# Swapping side chains on a minibinder for a DUF4286 protein

The target is a DUF4286 domain-containing protein from Bacteroidales.

Target sequence: MLIHNATFMVDSQRGAEFLEWFAPLARKAGPEGKSRLSVMRQAGGETAGEPQALCVAFQGEFESMEDVAAWTSKRLRPLVAAFERRFAPDAMVFTSVFETIF

Starting binder: MRERRREVLEDFLRRLRRFLEEAEASGGVAEASLDAEVGDAGGRVPRVDVRVVFNDADAAERYYELTDEFLRRVRAA

Predicted starting complex, target first:
């Protein structure tokens, strides 16, 4: 099983705006029953002050690299393009593909 | 983009490239590719796309530690 992760980062002042806009689009674009959207939280240890950026992980499960490539081309790239139009230049995106070990 | 975030991103890319090269040489990663765009001119955002096939859990754990550190630093920048 493969996991595609796309982490979206926006200035924290626009975080609520981003989530309200992005969440329904991500739900629509993600593989049905095989996707999740998560906000990065600090689990103790590191605090103090307001965070400067919001980081949101959009993940999907796939059977093969071919499926990842097809989904990326048809669903993710248009979503990233829309994200760029709305939130550039104070934003970034990081994607990676993992293979599940267990 | 904020200068601190750009510095965090550039440092991450240097570390990530080094990690992938070393892990492939040692056999911890079977295949890897990195496609990165650091510029944000013209309505673009910086973008990093990593594809990696791990041969063992130690390599995967080191990758996660690297990416977690990056995200923590971006979040603080």
């Amino acid at each position: 099983m493969l996991i595609h992760n796309a982490t979206f980062m926006v200035d924290s002042q626009r975080g609520a705006e981003f989530l309200e806009w992005f969440a329904p689009l991500a739900r629509k674009a993600g593989p049905e029953g095989k996707s999740r959207l998560s906000v990065m939280r600090q689990a103790g240890g590191e605090t103090a002050g307001e965070p400067q950026a919001l980081c949101v992980a959009f993940q999907g499960e796939f059977e093969s690299m071919e499926d990842v490539a097809a989904w990326t081309s048809k669903r993710l790239r248009p979503l990233v393009a829309a994200f760029e139009r709305r939130f550039a230049p104070d934003a970034m995106v990081f994607t990676s593909v993992f293979e599940t070990i267990f | 983009m904020r200068e601190r975030r750009r510095e965090v991103l550039e440092d991450f890319l240097r570390r990530l490239r080094r990690f992938l090269e070393e892990a492939e040489a040692s056999g911890g990663v079977a295949e890897a590719s990195l496609d990165a765009e650091v510029g944000d001119a013209g309505g673009r955002v910086p973008r990093v796309d990593v594809r990696v096939v791990f041969n063992d859990a130690d390599a995967a754990e080191r990758y996660y530690e690297l990416t977690d550190e990056f995200l923590r630093r971006v979040r603080a920048a």

Every structure and outcome here is computed from a model of the interface, not measured.

## Val45 to Tyr, Val50 to Trp, Tyr63 to Leu

In the starting binder, our first reference, Val45 nestles among target Phe83, Glu84, Ala88, Ala91 and Met92. Binder Val50 and Tyr63 touch target Phe94 and Phe98, respectively. What does resizing all three do?

Result: Predicted affinity decreases sharply, and no reliable pose emerges. The new rings may crowd the interface, but no swap can be singled out.

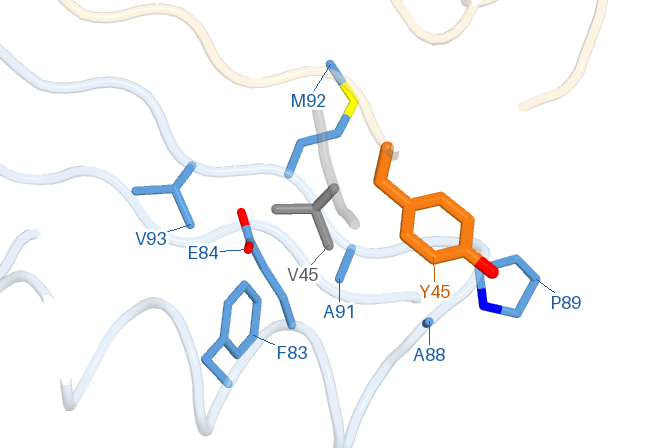
Val45 to Tyr (old side chain gray, new orange) among target residues (blue) including Phe83, Glu84 and Met92. In every panel, a dashed line is a polar contact in that particular model; the description keeps to bonds found in a majority of the models.

## Asp56 to Phe

Binder loop residue Asp56 only grazes target Ile101. Does an aromatic ring suit this spot?

Result: The score is essentially unchanged, and the reference stays. Phe56 finds no lasting partner, probably because it lies too far out.

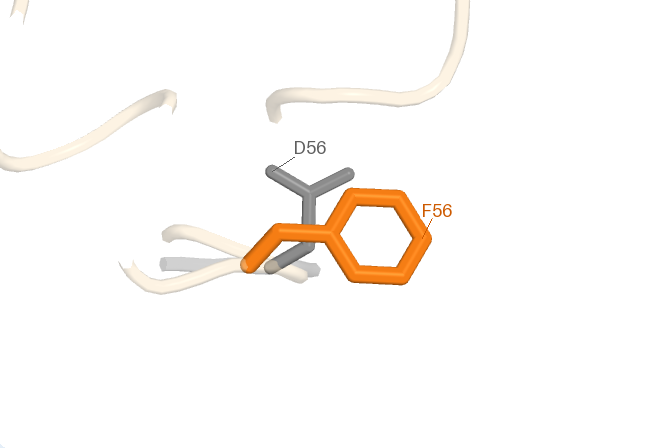
Asp56 to Phe, with no target residue near enough to show.

## Tyr64 to Phe

Tyr64, on the binder's second helix, rests against target Phe98. What happens without its hydroxyl?

Result: The variant is predicted to bind better and becomes the reference. Phe64 keeps the contact, although binder Val48 loses a hydrogen bond to target Thr95. A less polar ring plausibly suits this hydrophobic patch.

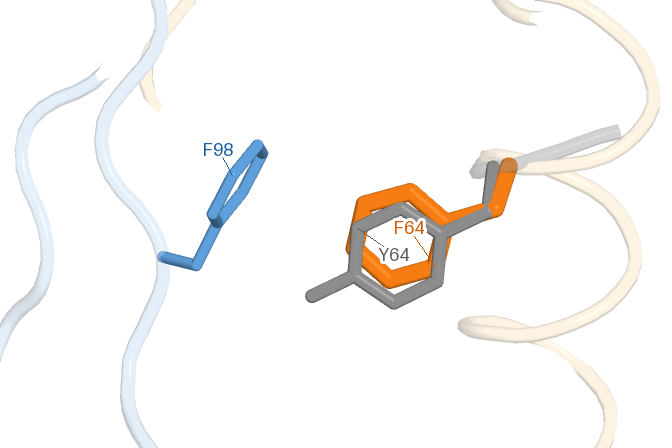
Tyr64 to Phe beside target Phe98.

## Arg2 to Lys, Pro46 to Met, Val50 to Leu

Binder Arg2 skims target Asp90. Binder Pro46 and Val50 touch target Met92 and Phe94, respectively, and form backbone hydrogen bonds with that same target strand. How do these replacements fare?

Result: The variant underperforms in silico and cannot be placed with confidence. Longer side chains might disturb the strand pairing.

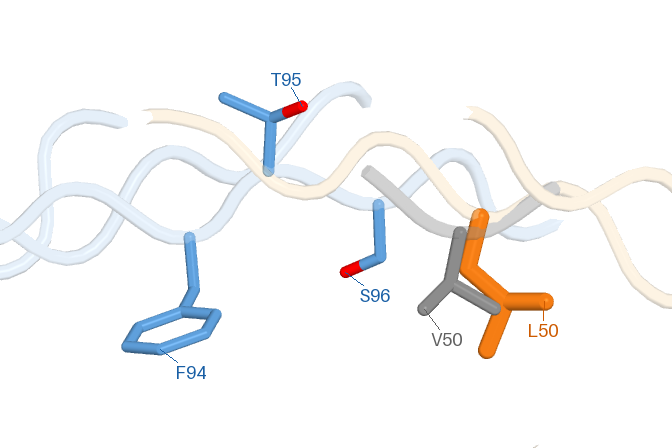
Val50 to Leu near target Phe94, Thr95 and Ser96.

## Arg5 to Ile, Pro46 to Val, Asp49 to Arg

Arg5, on the binder's first helix, forms a salt bridge with target Asp11. Binder Pro46 meets target Met92, and binder Asp49 hydrogen-bonds to target Thr95. What if all three change?

Result: The variant is far inferior by the score, and its pose is uncertain. Altered charges, a looser loop or both could be responsible.

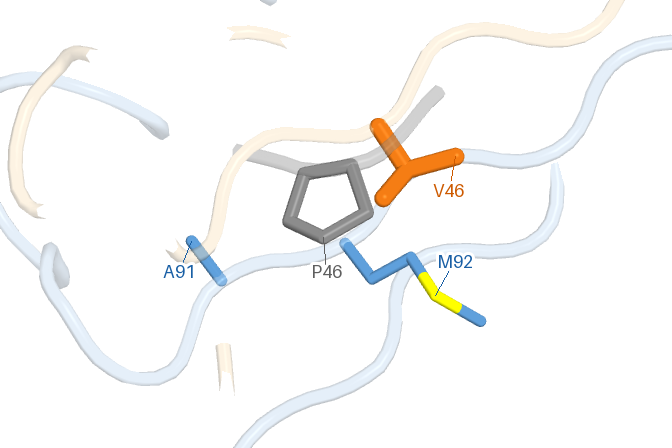
Pro46 to Val beside target Ala91 and Met92.

## Pro46 to Ala

Pro46, in the loop before the binder's second strand, touches target Met92 and pairs with the backbone of target Val93. Can alanine do that job?

Result: Predicted affinity decreases. Ala46 keeps both contacts and adds a backbone bond to target Ala91, but binder Asp40 leaves target Pro89 and binder Val45 loses its hydrogen bond to target Glu84. Proline's rigidity may position its neighbors.

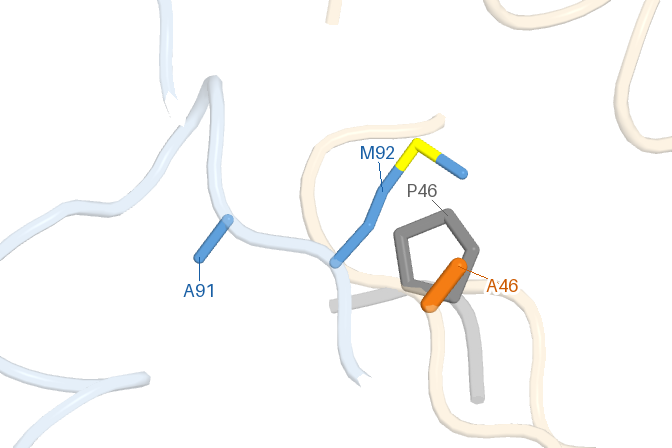
Pro46 to Ala next to target Ala91 and Met92.

## Arg51 to Leu

Binder strand residue Arg51 leans on target Met65. Does its charge matter?

Result: The variant scores about level with the reference and is not kept. Leu51 touches target Met65 and Val97, suggesting that a nonpolar side chain suffices.

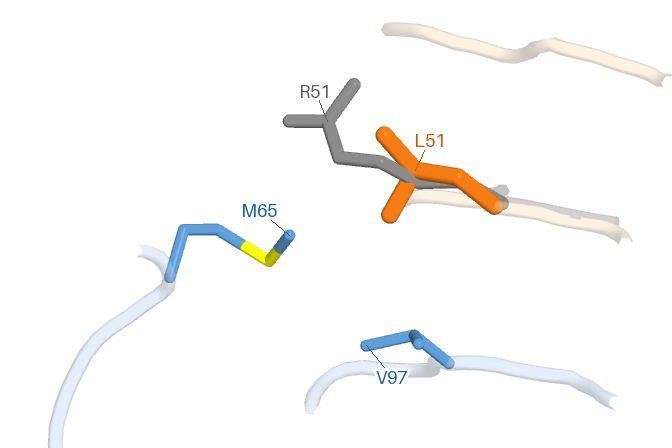
Arg51 to Leu with target Met65 and Val97.

## Asp40 to Asn, Asp56 to Glu, Leu71 to Pro

In the binder's loops, Asp56 has no stable partner and Asp40 touches target Pro89. Binder Leu71, in the second helix, contacts target Met9 and Met40. What does this trio of swaps do?

Result: The variant outperforms the reference in silico and replaces it. Asn40's amide, a donor that aspartate lacks, can explain a new hydrogen bond to the backbone of target Pro89. Pro71 sits against target Met40 and Cys55, while Glu56 stays unengaged. Binder Tyr63 gains a hydrogen bond to target Ser96, and binder Arg75 loses one to target Ala53. Proline may bend the helix, but the credit cannot be divided.

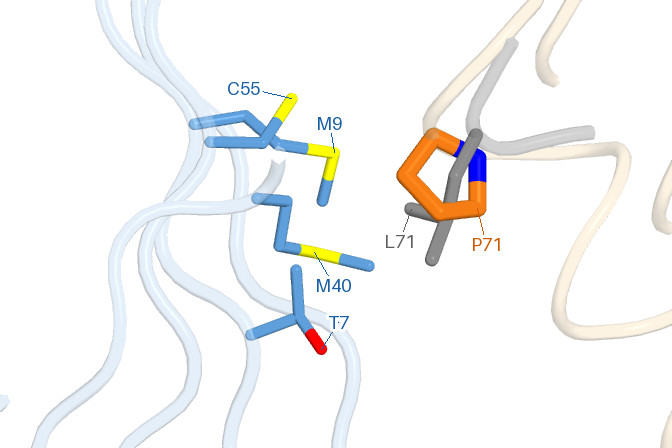
Leu71 to Pro near target Thr7, Met9, Met40 and Cys55.

## Arg2 to Leu, Asn40 to Gly, Pro46 to Ile

Binder Arg2 hardly reaches target Asp90, while binder Asn40 and Pro46 hydrogen-bond to the target backbone at Pro89 and Val93. How do these loop swaps compare?

Result: The variant is predicted to bind much worse, with no dependable pose. Adding glycine while removing proline may leave the loop too flexible.

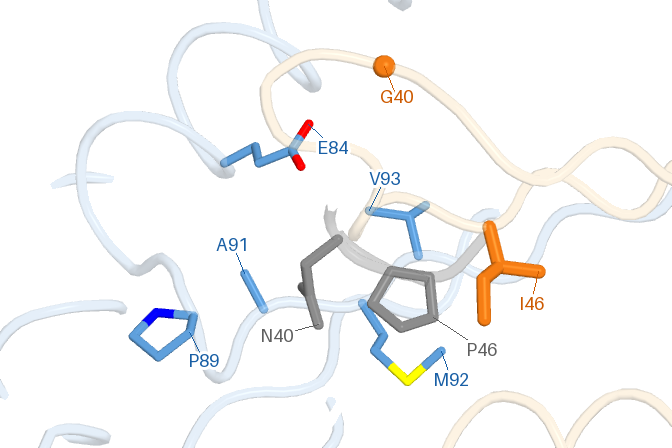
Pro46 to Ile and Asn40 to Gly near target Glu84, Pro89 and Met92.

## Phe54 to Asn

Phe54, on the binder's second strand, only brushes target Phe98. What about a small polar residue here?

Result: Predicted affinity decreases steeply, and the binder's placement becomes uncertain. So faint a contact does not explain this; the ring may support the binder's own fold.

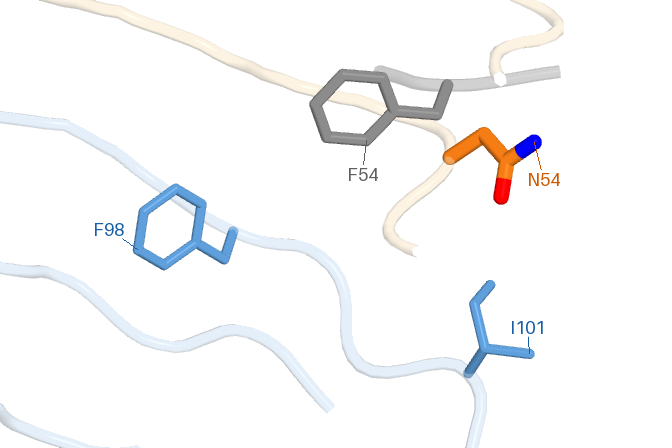
Phe54 to Asn near target Phe98 and Ile101.

## Arg75 to Trp

Arg75, late in the binder's second helix, touches target Cys55 and shares a backbone bond with target Gln52. What does a bulky ring bring?

Result: The variant is far inferior by the score. Trp75 spreads across target residues including Met9, Asp11, Gln52 and Met92, but the binder loses contacts elsewhere: Arg5 with target Gln52, Phe12 with target Phe94, and Pro71 with target Met40. The ring seems to displace useful interactions.

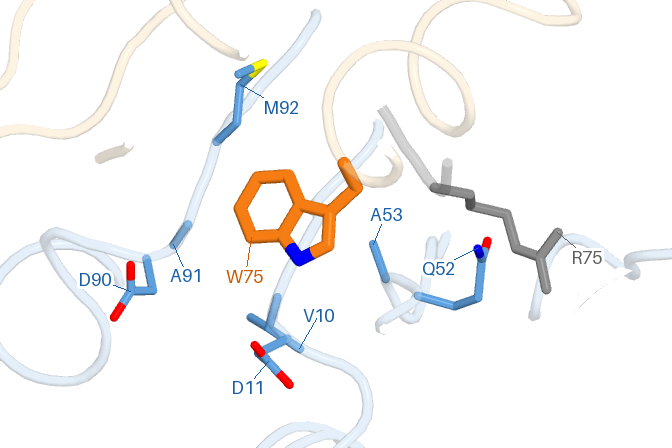
Arg75 to Trp, with the old binder overlaid on the new pose, near target Asp11, Gln52 and Met92.

## Val45 to Ile

Binder loop residue Val45 now touches target Glu84, Ala88, Ala91 and Met92. What difference does an extra carbon make?

Result: Predicted affinity increases, making this the reference. Ile45 keeps those contacts and reaches target Phe83, while binder Arg75 regains its bond to target Ala53. Isoleucine likely fills the pocket more fully without tyrosine's bulk.

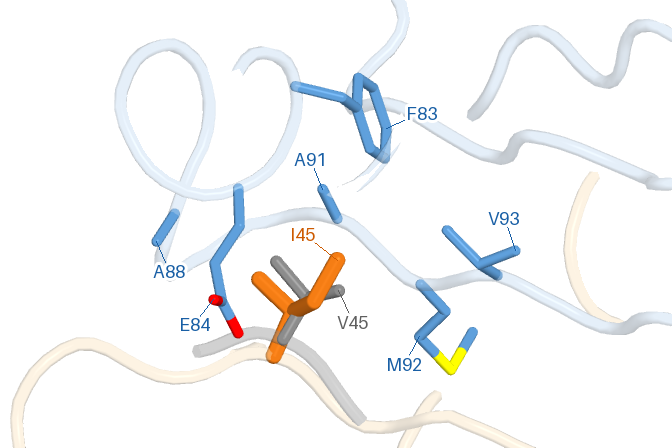
Val45 to Ile among target Phe83, Glu84, Ala88 and Met92.

## Arg5 to Tyr

Binder Arg5 pairs its charge with target Asp11 and hydrogen-bonds to the backbone of target Gln52. Can tyrosine stand in?

Result: The variant underperforms by a wide margin in silico. Tyr5 keeps the hydrogen bond and touches target Met92, but the salt bridge disappears, as does binder Arg75's bond to target Ala53. These losses probably matter, at least in this sequence context.

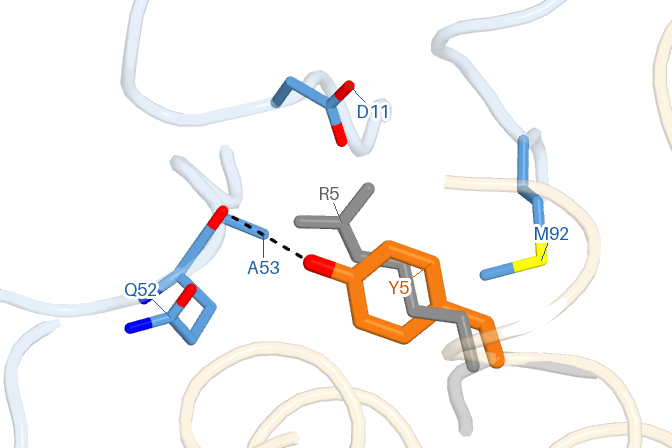
Arg5 to Tyr near target Asp11, Gln52 and Met92.

## Pro46 to Ala, beside Ile45

Binder Pro46 still contacts target Met92 and Val93. Does alanine behave differently next to isoleucine?

Result: It is again predicted to bind worse. Ala46 adds the backbone bond to target Ala91, but binder Ile45 slips off target Met92, consistent with proline organizing the loop.

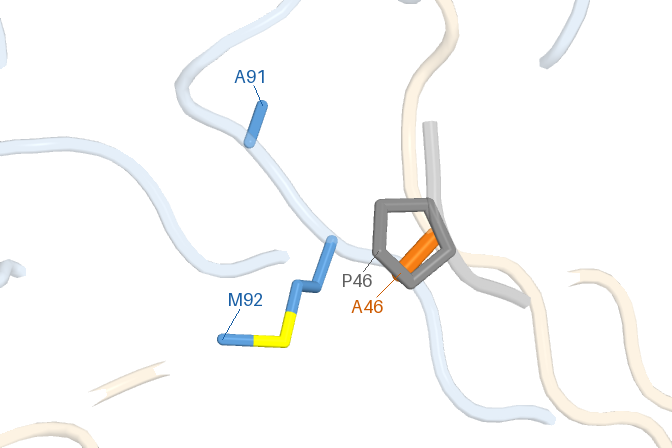
Pro46 to Ala alongside target Ala91 and Met92.

## Ile45 to Val, Pro46 to Ala, Arg51 to Tyr

Binder Ile45 fills the pocket by target Phe83, while binder Pro46 and Arg51 touch target Met92 and Met65, respectively. What comes of trimming the loop residues and adding a ring to the strand?

Result: Predicted affinity decreases greatly, leaving no trustworthy pose. Val45 and Ala46 each scored lower separately, so their costs may combine; Tyr51's share is unknown.

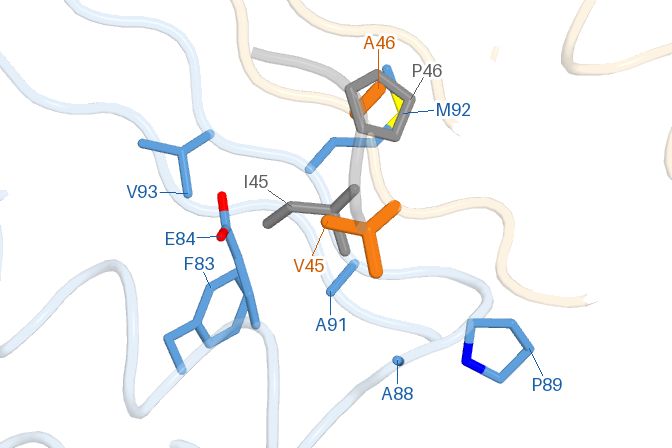
Ile45 to Val and Pro46 to Ala near target Phe83, Ala91 and Met92.

## Asp49 to Thr

Binder strand residue Asp49 hydrogen-bonds to target Thr95. How does threonine, a common strand residue, compare?

Result: The variant is inferior by the score. Thr49 keeps the bond, and binder Arg47 gains a salt bridge to target Glu84, so the contacts do not explain the decline.

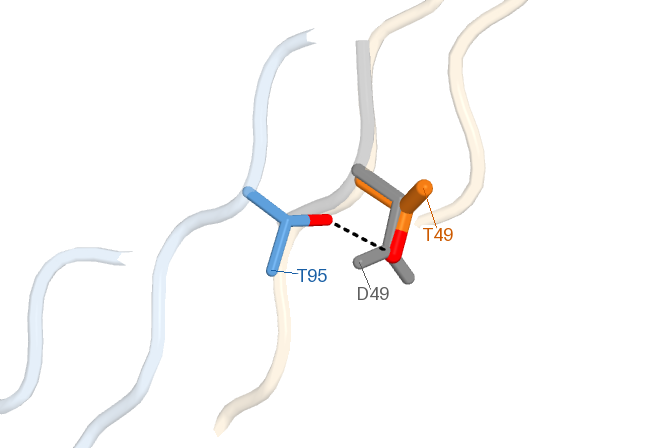
Asp49 to Thr beside target Thr95.

## Arg5 to Tyr, Pro46 to Ala, Arg75 to Gln

Binder Arg5 bridges to target Asp11, and binder Pro46 rests on target Met92. Binder Arg75 touches target Gln42 and Pro51, with backbone bonds to target Gln52 and Ala53. How do these swaps combine?

Result: Predicted affinity is about unchanged, so the reference stays. Tyr5 and Ala46 make the same contacts as before. Gln75 hydrogen-bonds to the backbones of target Met40 and Gln52 and touches target Gln42 and Cys55. Since the other two swaps hurt individually, glutamine may compensate, though it is never tested alone.

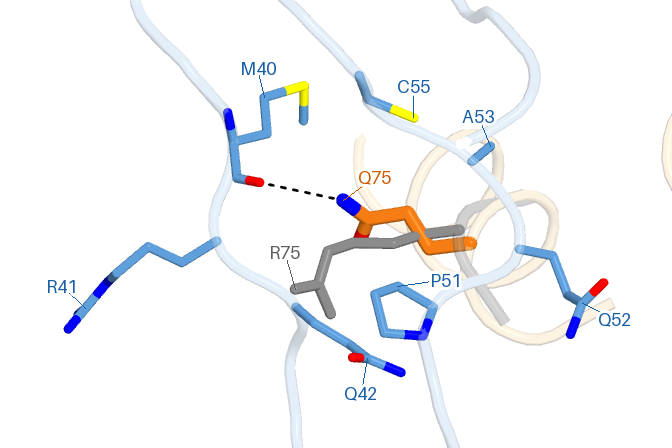
Arg75 to Gln near target Met40, Gln42, Gln52 and Cys55.

## What this target wants from a binder

The best design carries Asp40 to Asn, Val45 to Ile, Asp56 to Glu, Tyr64 to Phe and Leu71 to Pro. It is predicted to bind far better than the start, with a confidently modelled interface.

Final binder: MRERRREVLEDFLRRLRRFLEEAEASGGVAEASLDAEVGNAGGRIPRVDVRVVFNEADAAERYFELTDEFPRRVRAA

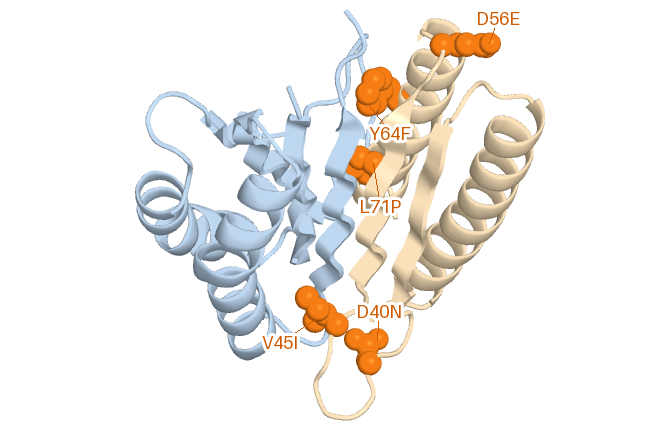
The final complex, with the target pale blue, the binder pale orange and the changed side chains as orange spheres.

The predictions favor a binder whose residues 46 to 52 pair backbones with the target strand from Val93 to Val97, flanked by hydrophobic packing on target Met92, Phe94 and Phe98. On the binder, they prefer a branched aliphatic Ile45, a rigid Pro46, an acidic Asp49 and a nonpolar ring at 64, with Arg5 facing target Asp11. Binder Asn40, Glu56 and Pro71 are supported only as a group.

They disfavor tryptophan at binder position 75, asparagine in place of Phe54, and Tyr5 or Ala46 as lone swaps. Large rings at binder positions 45 and 50 are suspect, though tested only in combination. Extra contacts are no guarantee of higher predicted affinity, especially when existing ones are lost.